Student: The target is small ribosomal subunit protein bS20 from Myxococcia: MATHKQALKRHRQSVGRAERNNYYKATMRTYIKAARLDLANGDKDAAGESVARVSRYLDRVASRGVIPKLRASRVKSRLNKALAAL

The starting nanobody is: QVQLVESGGGSVQAGGSLRLSCAASGQTEFIDIMGWFRQAPGKEREGVAALSTSDGSTYYADSVKGRFTVSLDNAKNTVYLQMNSLKPEDTALYYCAADDIEFDDTLDPSNYEYWGQGTQVTVSA

Modelled complex:
Amino acid sequence: MATHKQALKRHRQSVGRAERNNYYKATMRTYIKAARLDLANGDKDAAGESVARVSRYLDRVASRGVIPKLRASRVKSRLNKALAAL
Amino acid sequence: QVQLVESGGGSVQAGGSLRLSCAASGQTEFIDIMGWFRQAPGKEREGVAALSTSDGSTYYADSVKGRFTVSLDNAKNTVYLQMNSLKPEDTALYYCAADDIEFDDTLDPSNYEYWGQGTQVTVSA
Repeated sequence: MATHKQALKRHRQSVGRAERNNYYKATMRTYIKAARLDLANGDKDAAGESVARVSRYLDRVASRGVIPKLRASRVKSRLNKALAAL
Repeated sequence: QVQLVESGGGSVQAGGSLRLSCAASGQTEFIDIMGWFRQAPGKEREGVAALSTSDGSTYYADSVKGRFTVSLDNAKNTVYLQMNSLKPEDTALYYCAADDIEFDDTLDPSNYEYWGQGTQVTVSA
């Protein structure tokens, strides 16, 4: 059976990973909300900047394994499609 | 940005059925996942069922598998929860939730940004 030390290490690592993932999720939500607002307002210049910002962040988050690359690509595709329609 | 409105709650006897509805409005084109959660008095909110809008994949809590079915009507932007073989322990306030990103833990309420006001389901013995 796993030793007591191994069990404590796995618990500590899972807590630290969960806290970091929550930080990435909160930041993704902030950037997505800003992009949604800019798209809804029809401001092409602002939306171009905010969509680019969230796109870069999604790539970073996916490379760190917080979300799968396919999900990051799907979110970027939806935002870029809305941007192109402005 | 997104508004979610639940309906269909009510009182039923054990063994009965109810169908909950959740209508989404606003910028719904960005929604990646929708889910149902519930909270009984004195308990933490728990995930019941979820549905991915990208491929229609469904996820269920073990306690409701085989009894509850989640489905989506894209034309109406409405997600449903068909609840069969209801038990008194299913009594709770049921919430609809949605997010722009499907995270791996689809039944974790912290993964959802948009929430409805809830609809009460009461199952009497």

Tutor: All structures and binding outcomes here are computed predictions, not laboratory measurements.

Student: In the first trial, numbering sequentially along each chain, binder Phe103 rests against target Lys25, Met28 and Ile67, while binder Asn111 hydrogen-bonds to target Lys25 and Arg29. Does F103N with N111G bring stronger binding?

Tutor: No, predicted binding weakens greatly, and no reliable pose emerges. Losing both an aromatic ring and a hydrogen-bonding side chain probably loosens the binder's CDR3 loop, though neither mutation can be blamed alone. The starting design remains the incumbent.

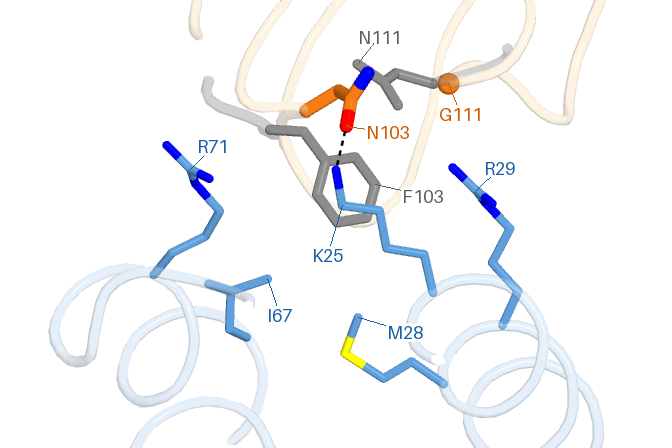
F103N and N111G near target Lys25, Met28, Arg29 and Ile67, with old side chains gray, new ones orange and target residues blue. Only one of the repeated predictions is pictured each time, with dashes for its possible hydrogen bonds; the text counts only contacts that most of the models share.

Student: Binder Asp32 forms salt bridges with target Arg74 and Arg78. Binder Asp100 pairs with target Arg36 and touches Ile32. Does the D32P, D100N variant lose or gain affinity?

Tutor: It is predicted to lose a great deal, and cannot be placed with confidence. Both mutations remove negative charges facing arginines, a likely cause, and proline may also distort CDR1.

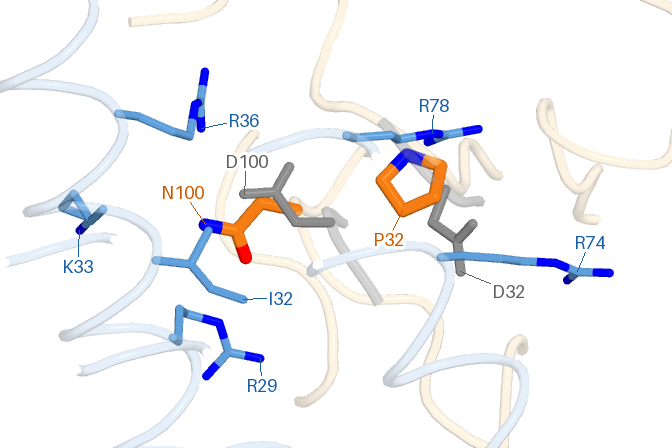
D32P and D100N with target Ile32, Arg36, Arg74 and Arg78.

Student: Binder Asp104 makes a salt bridge with target Arg71. If D104W were made, would binding suffer?

Tutor: Yes, modelled binding would suffer. Tryptophan lies against target Gly65, Val66, Ile67 and Pro68, hydrogen-bonding to the backbone of the first two. Target Arg74 gains a hydrogen bond from binder Ser54 but loses its salt bridge with binder Asp32. The new contacts apparently cannot repay the lost charge pairing there and at target Arg71.

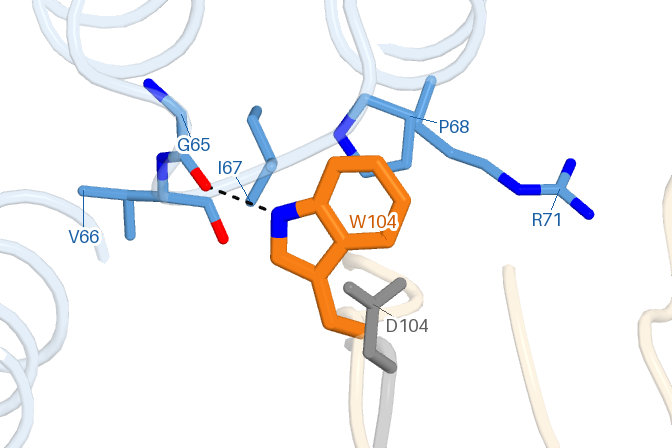
D104W with target Gly65, Val66, Ile67, Pro68 and Arg71.

Student: Binder Asn111 hydrogen-bonds to target Lys25 and Arg29, and binder Tyr114 both leans on and hydrogen-bonds to target Arg36. Evaluate N111Y with Y114Q against the incumbent.

Tutor: The pair is expected to underperform it badly, and yields no dependable pose. Tyrosine may be too bulky at 111, or glutamine may be a poor substitute for the ring at 114.

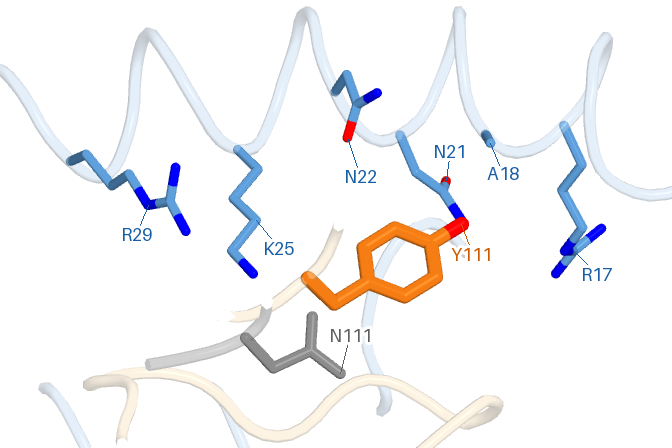
N111Y with target Asn21, Asn22, Lys25 and Arg29.

Student: Binder Ile31, in CDR1, only grazes target Arg78. Does I31L strengthen binding?

Tutor: Yes, it strengthens predicted binding, and this variant becomes the incumbent. Leucine makes the same marginal contact, so the contacts do not explain the gain.

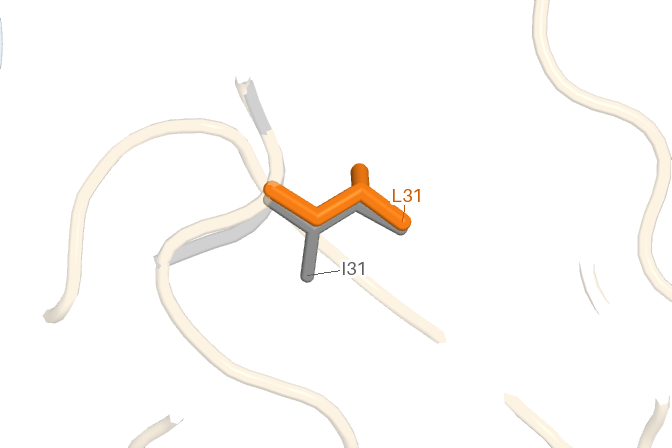
I31L, with no target residue near enough to be drawn.

Student: Binder Ile101, in CDR3, nestles against target Met28 and Ile32. Does I101L cost us anything?

Tutor: Yes, much of the computed binding is lost. Leucine still touches target Met28 but trades Ile32 for Ile67 and Arg71, and binder Tyr114 stops packing against target Arg36. Isoleucine branches closer to the backbone, and that shape seems to fit this hydrophobic patch better.

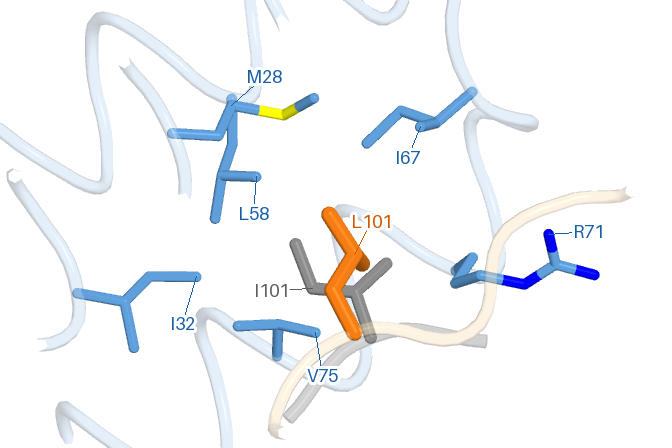
I101L with target Met28, Ile32, Ile67 and Arg71.

Student: Binder Asp99 forms a salt bridge with target Arg29, which binder Tyr112 just brushes. Does D99E with Y112D bind more strongly than the incumbent?

Tutor: No, binding is predicted to weaken sharply, with no trustworthy pose. Extra negative charge near an arginine looks attractive, but the longer acid or the missing ring may upset the shape of CDR3.

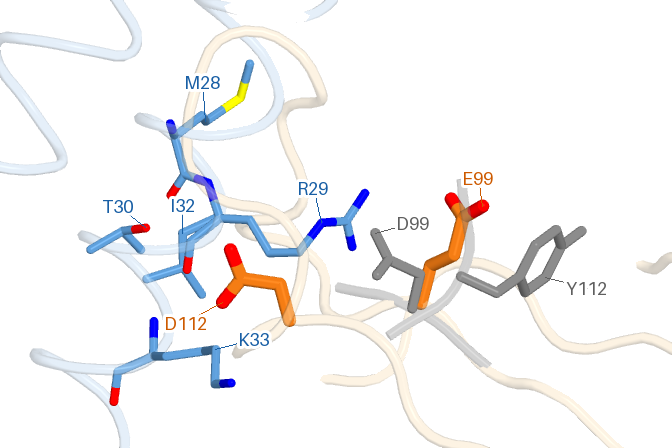
D99E and Y112D laid onto the earlier design's pose, with target Arg29, Ile32 and Lys33.

Student: Binder Phe103 contacts target Lys25, Met28 and Ile67, while binder Ser110 now hardly reaches target Arg29. Does the F103Y, S110Y variant lose or gain affinity?

Tutor: It gains predicted affinity, and both mutations join Leu31 in the incumbent. Tyr103 keeps target Lys25 and Ile67 but leaves Met28. Tyr110 lies against target Asn22 and Lys25, hydrogen-bonds to the Asn22 backbone, and uses its own backbone to bond with Arg29. Target Arg36 loses a hydrogen bond with binder Gln1 and packing with binder Asp100. The wider contact at 110 is a plausible reason for the gain, but the two mutations are not separated.

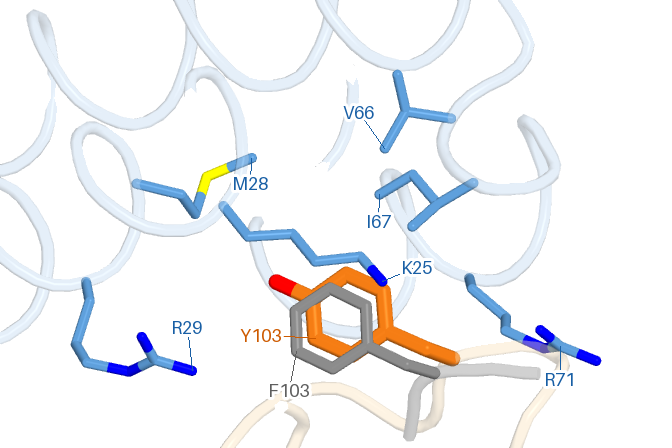
F103Y with target Lys25, Met28 and Ile67.

Student: Binder Leu31 skims target Arg36 and Arg78, and binder Tyr112 skims target Arg29. Would binding suffer with L31Q and Y112W?

Tutor: Yes, it is expected to suffer. Gln31 scarcely meets target Arg78, Trp112 stays at the fringe of target Arg29, and binder Tyr103 even gains contact with target Met28. These contacts leave the loss unexplained.

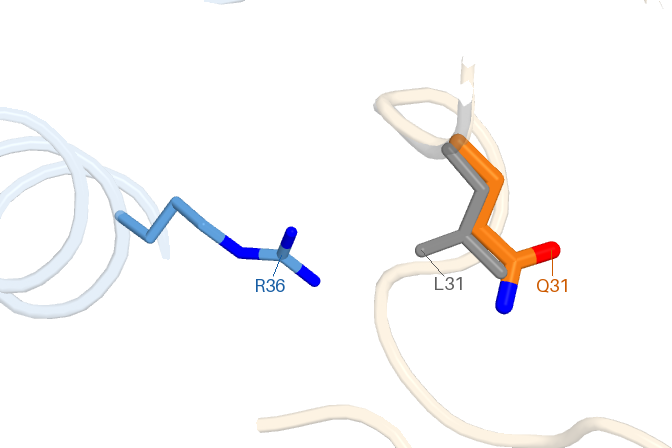
L31Q with target Arg36.

Student: Binder Ser54, in CDR2, touches target Arg74, and binder Tyr110 covers target Asn22 and Lys25 while bonding to Arg29. How does S54Q with Y110D compare with the incumbent?

Tutor: It is predicted to underperform. Gln54 contacts target Arg74 and hydrogen-bonds to Arg78. The backbones of binder Phe30 and Asp100 also gain bonds to target Arg78, and binder Glu102 pairs with target Arg74. Asp110, however, keeps only the backbone bond to target Arg29. Losing the ring's packing may outweigh all these polar additions.

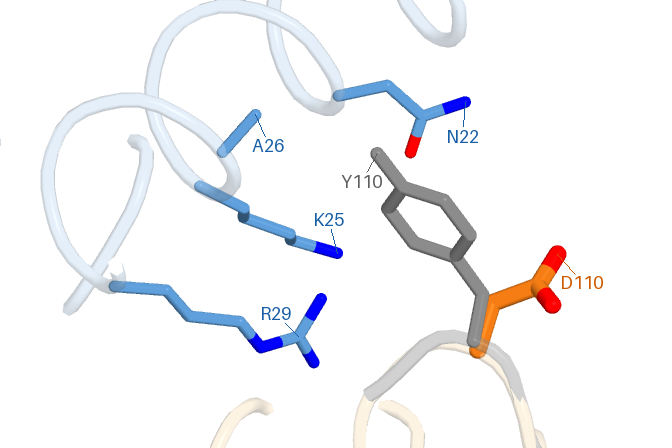
Y110D with target Asn22, Lys25, Ala26 and Arg29.

Student: Binder Asp100 touches target Ile32 and pairs with Arg36, while binder Tyr103 rests on target Lys25 and Ile67. Does D100T with Y103L strengthen binding?

Tutor: No, modelled binding gets much weaker. Thr100 loses the salt bridge and makes only glancing contacts, and Leu103 keeps only target Lys25. Binder Gln1 also lets go of target Lys33 and Arg36. New bonds from binder Ser54 and Glu102 to target Arg74 apparently cannot replace the lost charge and ring.

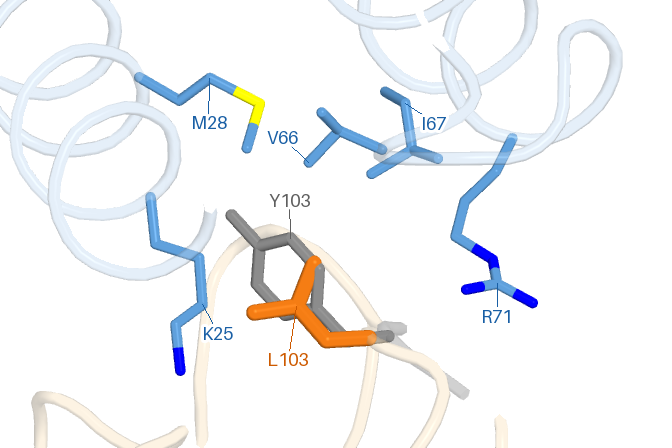
Y103L with target Lys25, Met28 and Ile67.

Student: Binder Leu31 lightly touches target Arg36 and Arg78, while binder Glu113 forms salt bridges with target Arg29 and Lys33. Does L31I with E113T cost any binding?

Tutor: No, predicted binding improves, and both mutations pass into the incumbent. The restored Ile31 stays peripheral. Thr113 gives up both salt bridges but packs against and hydrogen-bonds to target Arg29. A short polar side chain may be easier to hold in place than a flexible glutamate. Since leucine was favored at 31 earlier, threonine is the likelier source of the gain, though no trial isolates it.

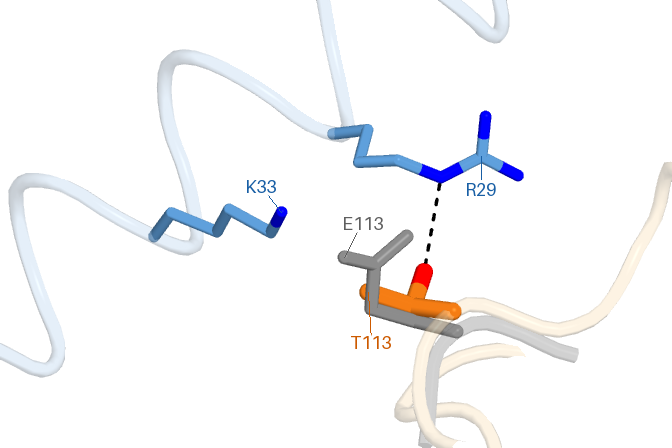
E113T with target Arg29 and Lys33.

Student: Binder Asp32 pairs with target Arg74 and Arg78, and binder Asp100 with target Arg36. Does D32E with D100E bring stronger binding?

Tutor: No, computed binding falls steeply, and no convincing pose remains. The charges are unchanged, which suggests that reach matters at one or both positions: an extra methylene could push a carboxylate out of line with its arginine.

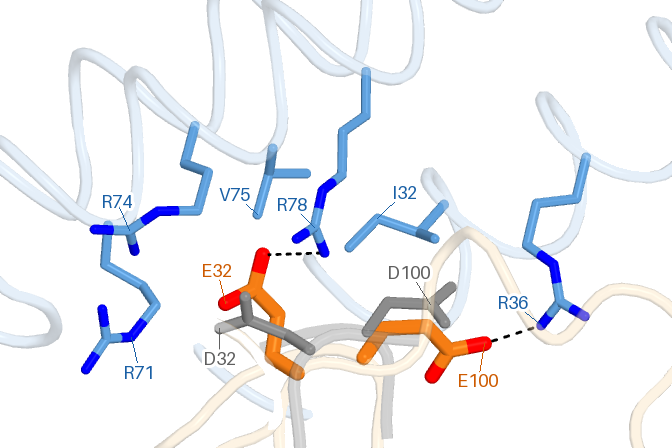
D32E and D100E with target Ile32, Arg36, Arg74 and Arg78.

Student: Binder Phe30 sits among target Arg36, Leu39, Arg78, Leu79 and Ala82, and binder Tyr110 lies on target Asn22 and Lys25. Is affinity lost or gained with F30Y and Y110V?

Tutor: A large loss is predicted, and the binder's placement becomes uncertain. A hydroxyl may be unwelcome in the largely nonpolar site around position 30, and valine probably cannot cover what the ring covers at 110. Either could be responsible.

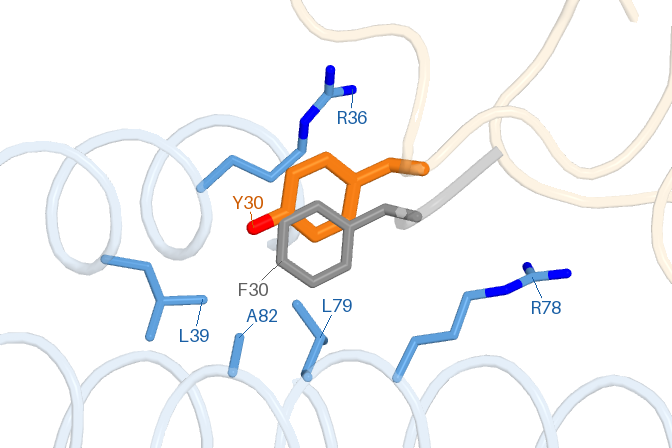
F30Y with target Arg36, Leu39, Arg78, Leu79 and Ala82.

Student: If F30Q alone took the binder's ring out of that same site, would binding suffer?

Tutor: Yes, predicted binding would suffer severely, leaving no credible pose. This single mutation shows that the position matters. A polar amide is probably a poor partner for the target's leucines and the hydrocarbon stems of its arginines.

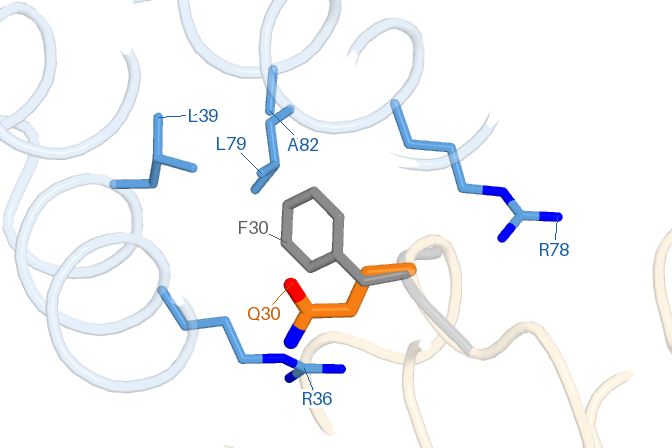
F30Q laid onto the earlier design's pose, with target Arg36, Leu39, Arg78, Leu79 and Ala82.

Student: Binder Phe30 fills that site in the incumbent, and binder Tyr103 touches target Lys25 and Ile67. Evaluate F30I with Y103F.

Tutor: It is expected to fall far short of the incumbent, with no well-defined pose. Phenylalanine at 103 is tolerated in earlier designs, so suspicion falls mainly on F30I, without proof. Isoleucine is hydrophobic but may lack the size and flat face to fill the site.

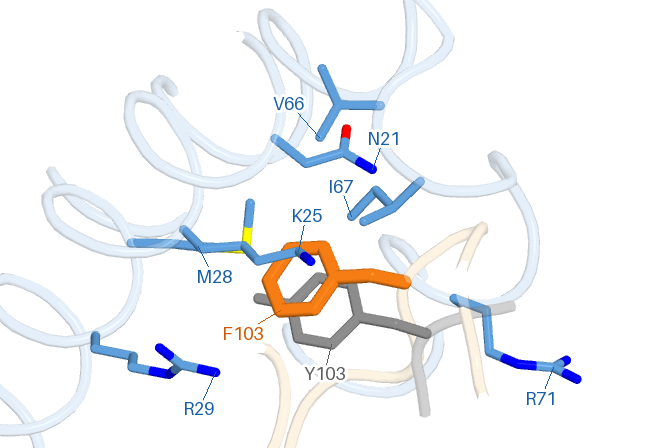
Y103F with target Lys25, Met28 and Ile67.

Student: Which design is best overall?

Tutor: The incumbent carrying F103Y, S110Y and E113T, with position 31 back to isoleucine. It is predicted to bind far better than the start, through a confidently modelled interface.

Its sequence is: QVQLVESGGGSVQAGGSLRLSCAASGQTEFIDIMGWFRQAPGKEREGVAALSTSDGSTYYADSVKGRFTVSLDNAKNTVYLQMNSLKPEDTALYYCAADDIEYDDTLDPYNYTYWGQGTQVTVSA

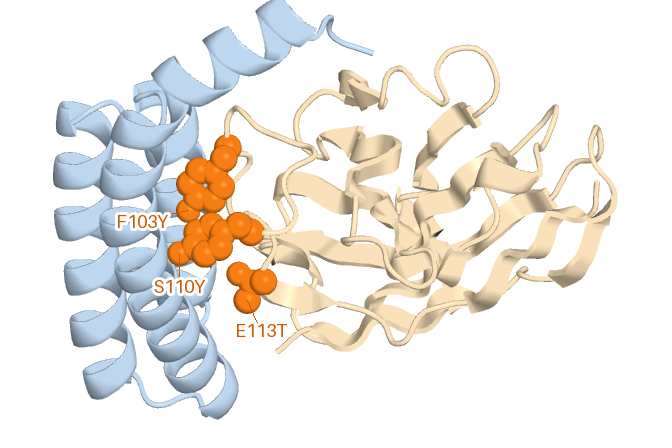
The whole final complex, with the target pale blue, the binder pale orange and side chains that differ from the start as orange spheres.

Student: What does this target want from a binder?

Tutor: The predictions favor well-placed acids facing the target's arginine-rich helices, with closely fitting hydrophobic groups between them. On the binder, that means Asp32 for target Arg74 and Arg78, Asp100 for target Arg36, and Glu102 and Asp104 for target Arg71. Binder Phe30 suits the site around target Leu39 and Leu79, and binder Ile101 suits target Met28 and Ile32.

They also favor rings at binder positions 103 and 110 beside target Lys25, and retaining the binder's hydrogen-bonding Asn111 and Tyr114, although that evidence comes from paired mutations. At binder position 113, a small polar residue serves without a salt bridge.

Avoid replacing binder Phe30, neutralizing or lengthening the aspartates at 32 and 100, or assuming that leucine can stand in for isoleucine at 101. Be wary, too, of giving up the acid at 104 or the ring at 110, since predicted binding falls in those trials even as new contacts appear.